# A nanobody against a DUF4398 domain

## The starting interface

The starting design was a 121-residue nanobody, set against a largely helical surface of a DUF4398 domain-containing protein from a Betaproteobacteria bacterium. All structures here were computed, and every effect on binding was a judgement from a predicted interface, never a measurement. Residues are numbered sequentially along each chain, not by an antibody scheme.

Target: MAVYRSLASLLVCLVMAGCGTFSSKGEPELGFGIRAFEDGEHVYAARLLQLSLDAGLRGTSNRASAHKYLAFIHCASSRIQQCRDEFKMALEVDSSFDLRDDEAGHPIWGPAFRSVKPKK

Starting nanobody: QVQLVESGGGLVQAGGSLRLSCAASGFHFSGALLYWYRQAPGKEREWVAAINQPIYLTRYADSVKGRFTISRDNAKNTVYLQMNSLKPEDTAVYYCNVLPLDPLGGRESYWGQGTQVTVSA

All three binding loops touched the target. In CDR1, Leu33 lay against the target's Phe32 and Leu48, while Tyr35 met Pro28 and hydrogen-bonded to Glu29. CDR2 spread over the target's Pro28, Phe32, Arg35 and Tyr44, with its Asn52 hydrogen-bonded to Tyr44. CDR3 reached the target's Tyr44, Arg47 and Leu51, and its Arg107 formed a salt bridge with the target's Asp54. Each step added two mutations to the best design so far.

## Around the target's Pro28, Glu29 and Phe32

The first step put tyrosine in place of Leu33 and glutamate in place of Ser109. The variant was predicted to bind less tightly than the starting design. Leu33 had fitted against the target's Phe32 and Leu48, whereas Ser109 had made no lasting contact. A bulkier ring may have crowded that hydrophobic spot, but no reliable pose emerged to show it.

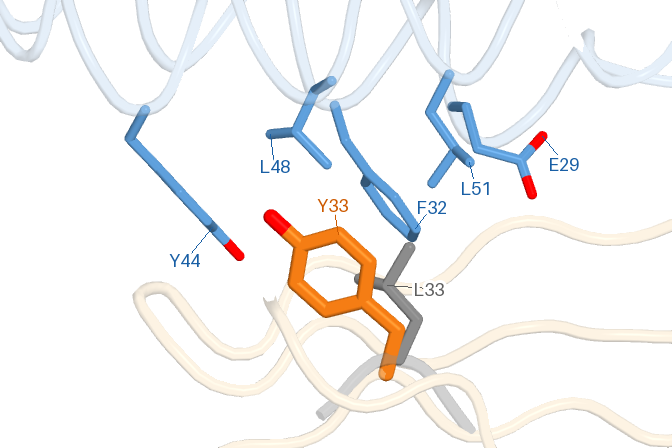
Tyrosine in place of Leu33, overlaid on the earlier pose near the target's Phe32 and Leu48, with the old side chain gray, the new one orange and target residues blue. Each close-up shows one of several predicted models, with close polar atoms joined by dashes; the text counts only contacts that most of the models share.

Glutamate in place of Tyr35, with serine in place of Glu108, appeared in the model to impair binding. The complex could not be placed with confidence. Glu108 had no stable partner, but Tyr35 had donated a hydrogen bond to the target's Glu29, and a second carboxylate there would plausibly be repelled.

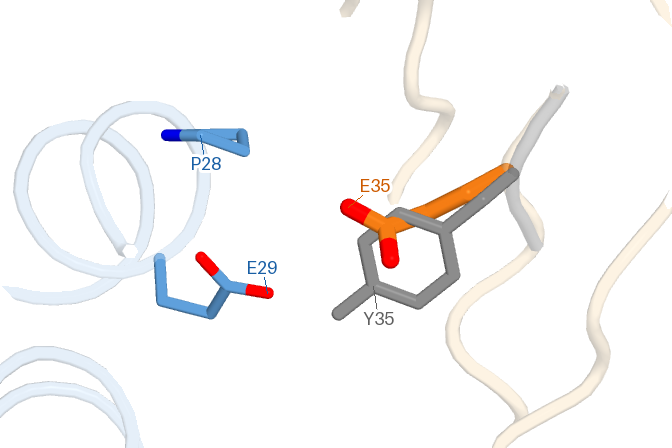
Glutamate in place of Tyr35, overlaid on the earlier pose by the target's Pro28 and Glu29.

Lysine in place of Tyr35 and serine in place of Ile55 made a computationally equivalent binder to the best design so far. Lys35 formed a salt bridge with the target's Glu29, while Ser55 gave up isoleucine's contact with Tyr44. The pose moved, Asn52 lost its hydrogen bond to Tyr44, and the backbone of Pro100 gained one to Arg47. Gains and losses may have cancelled.

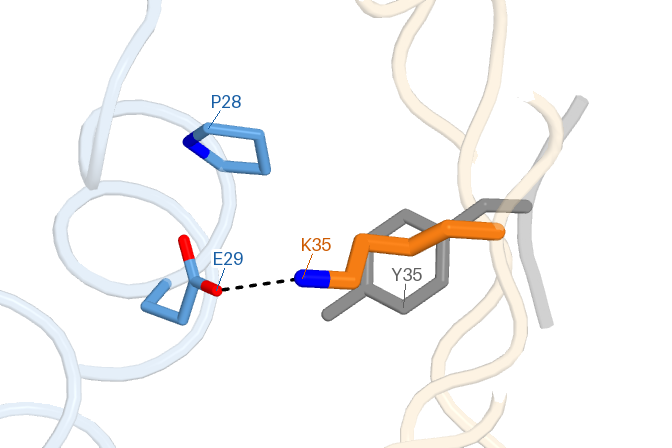
Lysine in place of Tyr35, beside the target's Pro28 and Glu29.

With glycine in place of Ala50 and isoleucine in place of Tyr110, the variant was predicted to be about as good a binder as the best design so far. Ala50 had rested on the target's Pro28 and Phe32; glycine only grazed Phe32, and position 110 stayed unengaged. The nanobody shifted so that its framework residues Glu44 and Arg45 reached the target's Ser23 and Phe22, perhaps in compensation.

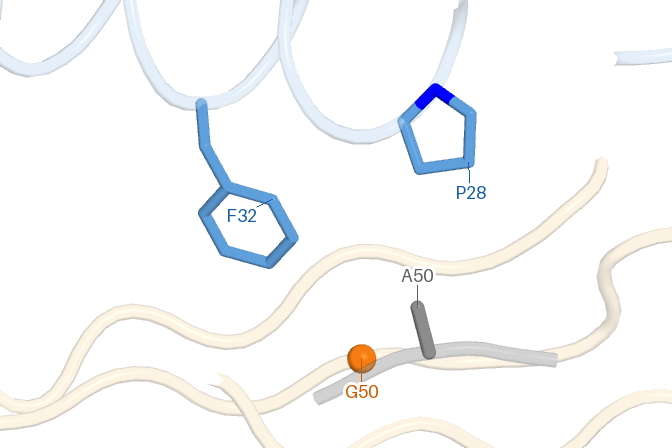
Glycine in place of Ala50, with the target's Pro28 and Phe32.

A variant with isoleucine in place of Tyr35 and serine in place of Arg59 was expected to bind about as well as the best design so far. Ile35 kept the target's Pro28 but not Glu29, and Ser59 kept Phe32 but not Pro28 or Gly31. In the adjusted pose, Leu33 reached Glu29 and the framework again met Ser23. The hydrogen bond from position 35 was apparently dispensable in this setting.

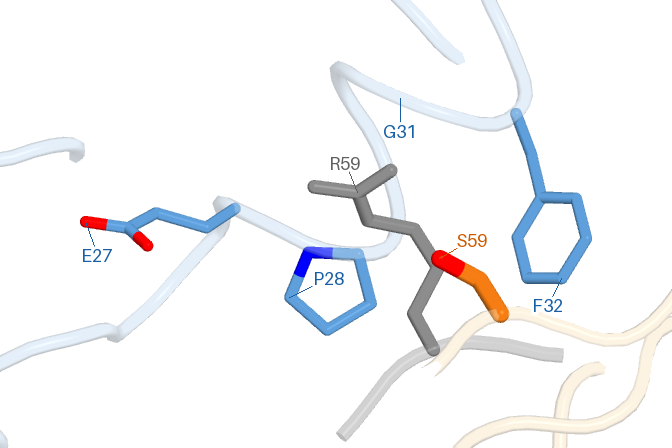
Serine in place of Arg59, near the target's Pro28, Gly31 and Phe32.

Leucine in place of Tyr35, with glycine in place of Asp102, appeared to weaken predicted binding, and no dependable pose was found. Leucine could not hydrogen-bond to the target's Glu29, but neither could the tolerated isoleucine. Their different shapes may have mattered, or glycine may have loosened the backbone that bonded to the target's Arg47. The starting design remained the best so far.

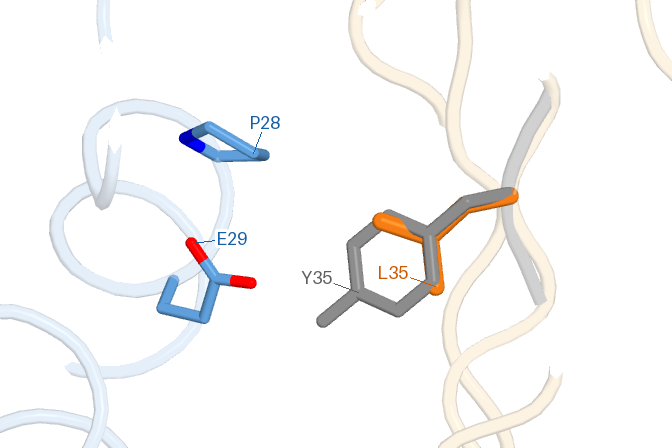
Leucine in place of Tyr35, overlaid on the earlier pose by the target's Pro28 and Glu29.

## From the target's Glu29 across to Arg47 and Leu51

Valine in place of Pro54 and proline in place of Arg107 made the nanobody a far better predicted binder than the best design so far. Val54 lay against the target's Tyr44, as proline had. Pro107 traded the salt bridge with the target's Asp54 for nonpolar contact with Leu51. The nanobody resettled: framework Tyr37 met Ser23 and Ser24 and hydrogen-bonded to the Ser24 backbone, while Leu101 eased away from Tyr44. Proline restricts a backbone, so removing one and adding another may have reshaped both loops, though neither mutation could be credited alone. Both were carried forward.

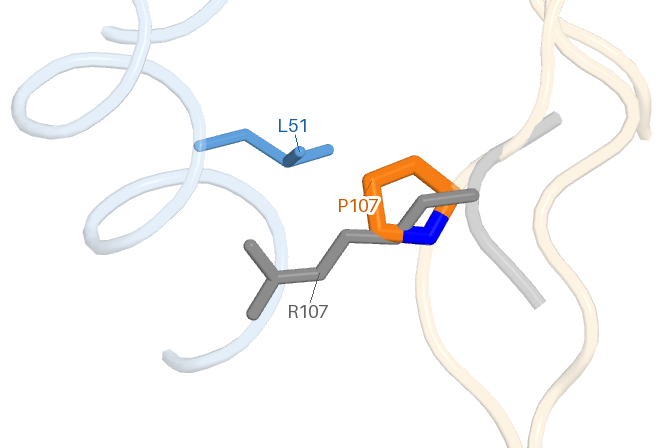
Proline in place of Arg107 by the target's Leu51, with the old binder overlaid on the new pose.

With isoleucine in place of Leu99 and phenylalanine in place of Leu101, the variant was a worse binder in the model than the best design so far. Ile99 still touched the target's Leu51, and Phe101 settled on Tyr44 and Arg47, which leucine had only brushed. However, the pose shifted and Tyr37 lost its hold on Ser23 and Ser24, possibly outweighing the local gain.

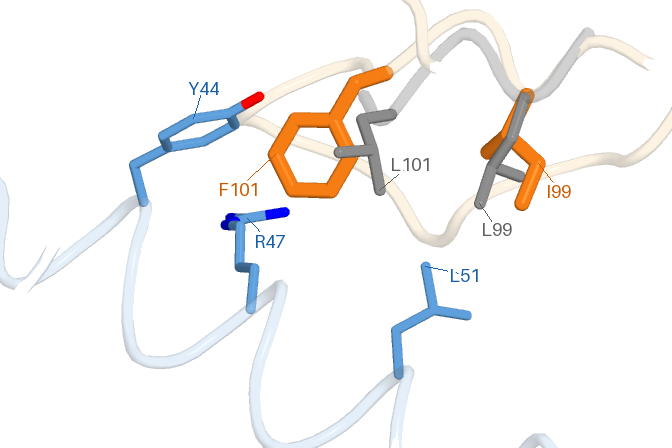
Phenylalanine in place of Leu101 and isoleucine in place of Leu99 near the target's Tyr44, Arg47 and Leu51, with the old binder overlaid on the new pose.

The variant with alanine in place of Asn52 and leucine in place of Glu108 was predicted to bind far less tightly than the best design so far. Ala52 still touched the target's Phe32 but could not hydrogen-bond to Tyr44, and position 108 lost a faint contact with Ser6. Removing the amide was the likelier cause, though it was not tested alone.

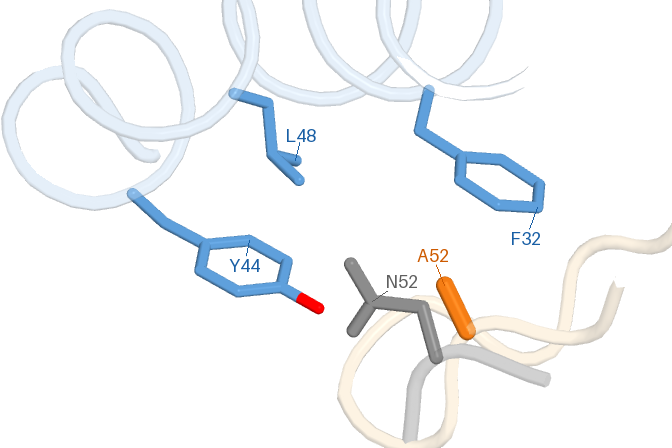
Alanine in place of Asn52, among the target's Phe32, Tyr44 and Leu48.

Asparagine in place of Tyr35, with phenylalanine in place of Leu104, appeared to impair modelled binding severely. Leu104 had made no consistent contact, while Tyr35 had been bonded to the target's Glu29. Asparagine is much shorter and may have offered neither the reach nor the packing surface, but without a trustworthy pose this remained conjecture.

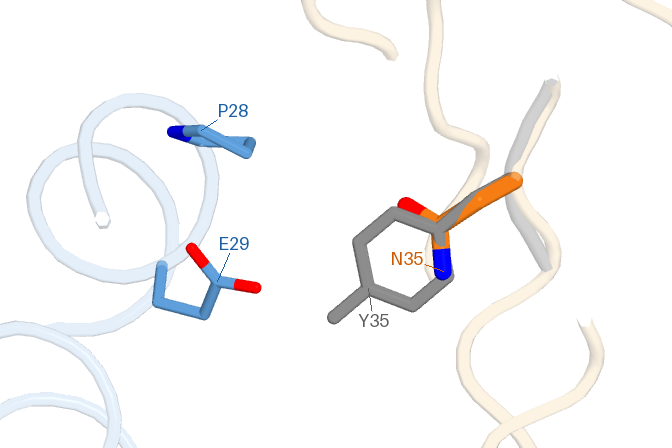
Asparagine in place of Tyr35, overlaid on the earlier pose by the target's Pro28 and Glu29.

Glutamate in place of Leu57 and phenylalanine in place of Leu101 made a better predicted binder than the best design so far. Glu57 kept leucine's contacts with the target's Phe32 and Arg35 and added a salt bridge to Arg35. Phe101 now spanned Tyr44, Arg47, Leu48 and Leu51, and its backbone took over the hydrogen bond to Arg47 from Asp102. Pro103 also came against Arg47. Since phenylalanine had fared worse alongside Ile99, its value seemed to depend on its partner mutation and the resulting pose. Glu57 and Phe101 were both kept.

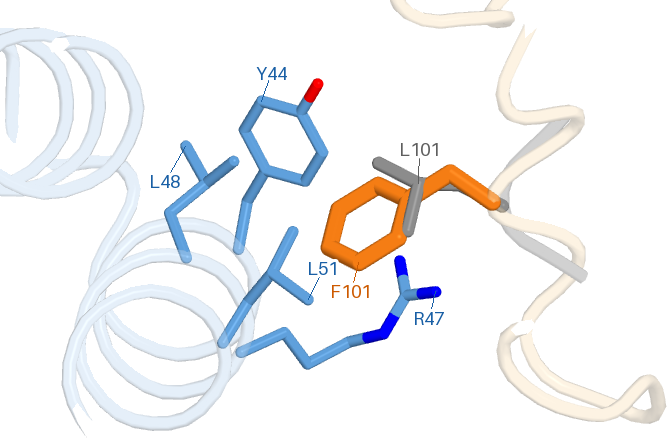
Phenylalanine in place of Leu101, with the target's Tyr44, Arg47, Leu48 and Leu51.

## Between the target's Phe32 and Tyr44

With aspartate in place of Asn52 and leucine in place of Glu108, the variant was computed to be a worse binder than the best design so far. Asp52 still touched the target's Phe32 and hydrogen-bonded to Tyr44, and position 108 made no lasting contact. Yet Phe101 lost its backbone bond to Arg47, and Pro103 left that residue too. Confining a charge between aromatic rings may have been costly, even with the hydrogen bond intact.

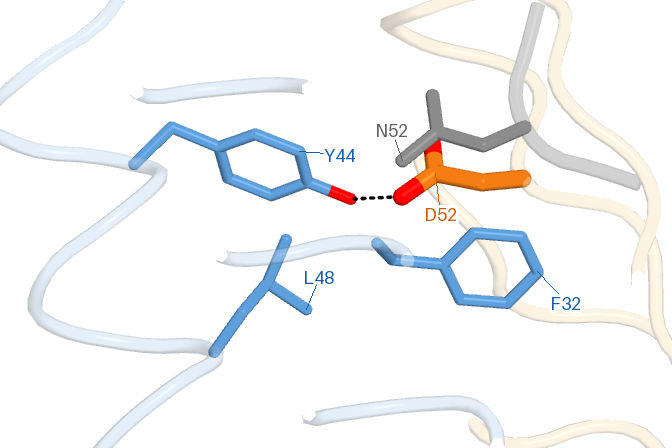
Aspartate in place of Asn52, near the target's Phe32, Tyr44 and Leu48.

Proline in place of Ser30, again with aspartate in place of Asn52, was expected to give far weaker binding than the best design so far. Asp52 made the same contacts, the pose moved, and the same links to the target's Arg47 disappeared. Position 30 had no regular partner before or after, so the contacts did not explain the larger drop.

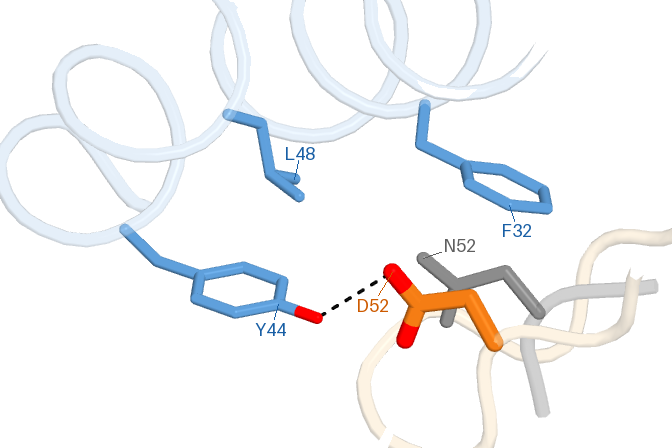
Aspartate in place of Asn52 in the Pro30 variant, with the target's Phe32, Tyr44 and Leu48.

Aspartate in place of Ala32 and leucine in place of Ile55 appeared to harm predicted binding greatly. The nanobody's Asp32 found no partner, and Leu55 touched the same target residues as isoleucine: Phe32, Arg35, Ala36 and Tyr44. The pose shifted and Phe101 lost its backbone bond to Arg47. Either the altered branching or the new charge could have been responsible.

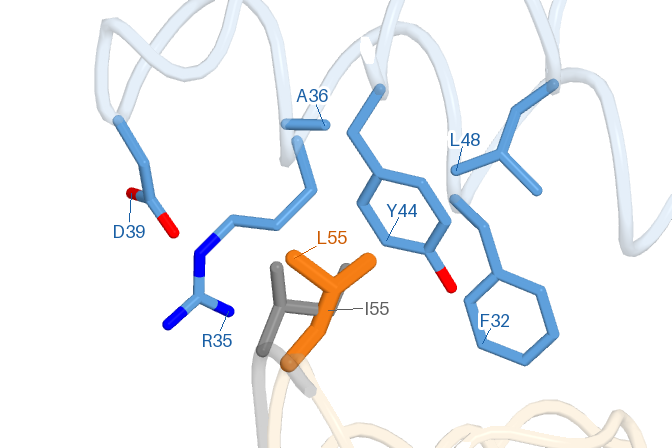
Leucine in place of Ile55, among the target's Phe32, Arg35, Ala36 and Tyr44.

Aspartate in place of both Asn52 and Pro103 made a poorer predicted binder than the best design so far. Asp52 again bonded to the target's Tyr44. Asp103 lost proline's contact with Arg47 and formed no salt bridge, despite the complementary charge. As the pose changed, Leu104 reached Tyr44, but Phe101 withdrew from Leu48 and Leu51.

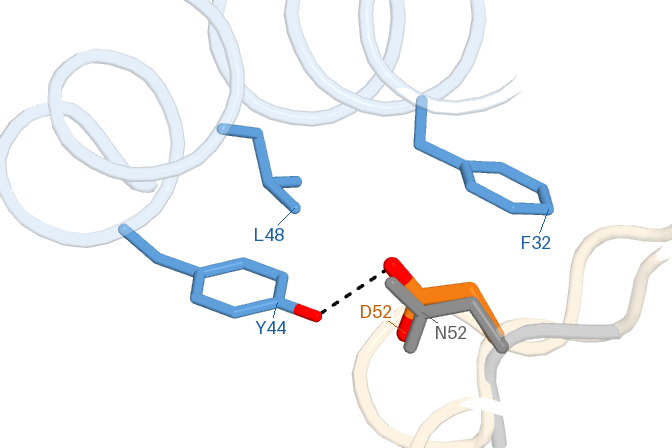
Aspartate in place of Asn52 in the Asp103 variant, with the target's Phe32, Tyr44 and Leu48.

With aspartate in place of both Ala32 and Asn52, the variant was a worse binder in the model than the best design so far. Asp32 stayed unengaged and Asp52 kept its bond to the target's Tyr44, while Phe101 lost Leu48, Leu51 and its backbone bond to Arg47. Aspartate at 52 had thus accompanied a predicted decline with every partner, suggesting a preference for the neutral amide.

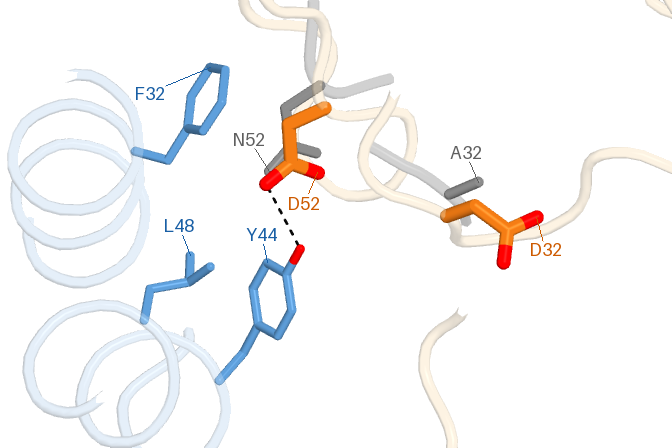
Aspartate in place of Asn52 and Ala32, with the target's Phe32, Tyr44 and Leu48.

## The interface as a whole

The best design overall carried Val54, Glu57, Phe101 and Pro107. It was predicted to bind far better than the starting nanobody, with moderate confidence in its interface.

Final nanobody: QVQLVESGGGLVQAGGSLRLSCAASGFHFSGALLYWYRQAPGKEREWVAAINQVIYETRYADSVKGRFTISRDNAKNTVYLQMNSLKPEDTAVYYCNVLPFDPLGGPESYWGQGTQVTVSA

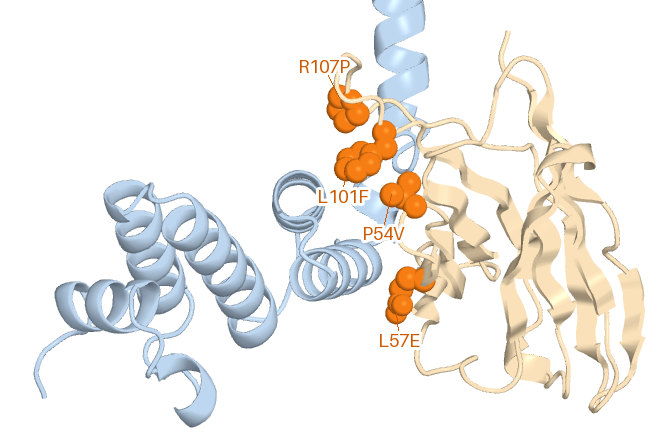
The final complex, with the target pale blue, the nanobody pale orange and the side chains changed from the start as orange spheres.

The predictions favored nonpolar cover for the target's Phe32 and Tyr44, supplied by the nanobody's Leu33, Ala50, Val54 and Ile55, with a neutral Asn52 hydrogen-bonding to Tyr44. Beside this core, they favored an acidic residue at 57 facing Arg35, paired with an aromatic ring at 101 across Tyr44, Arg47, Leu48 and Leu51, and Pro103 against Arg47. Pro107 arrived with the largest predicted gain but was not among the final contacts, so its role may have been to shape the loop. At the other end, Tyr35 engaged the target's Glu29, framework Tyr37 and Trp47 held Ser24, and Arg59 bonded to the Gly31 backbone.

The predictions disfavored variants with alanine or aspartate at 52, glutamate, leucine or asparagine at 35, tyrosine at 33, leucine at 55 or aspartate at 32, although each was seen only alongside another mutation. Above all, they argued against changes that kept a local contact while loosening Tyr37 or Phe101 elsewhere on the target.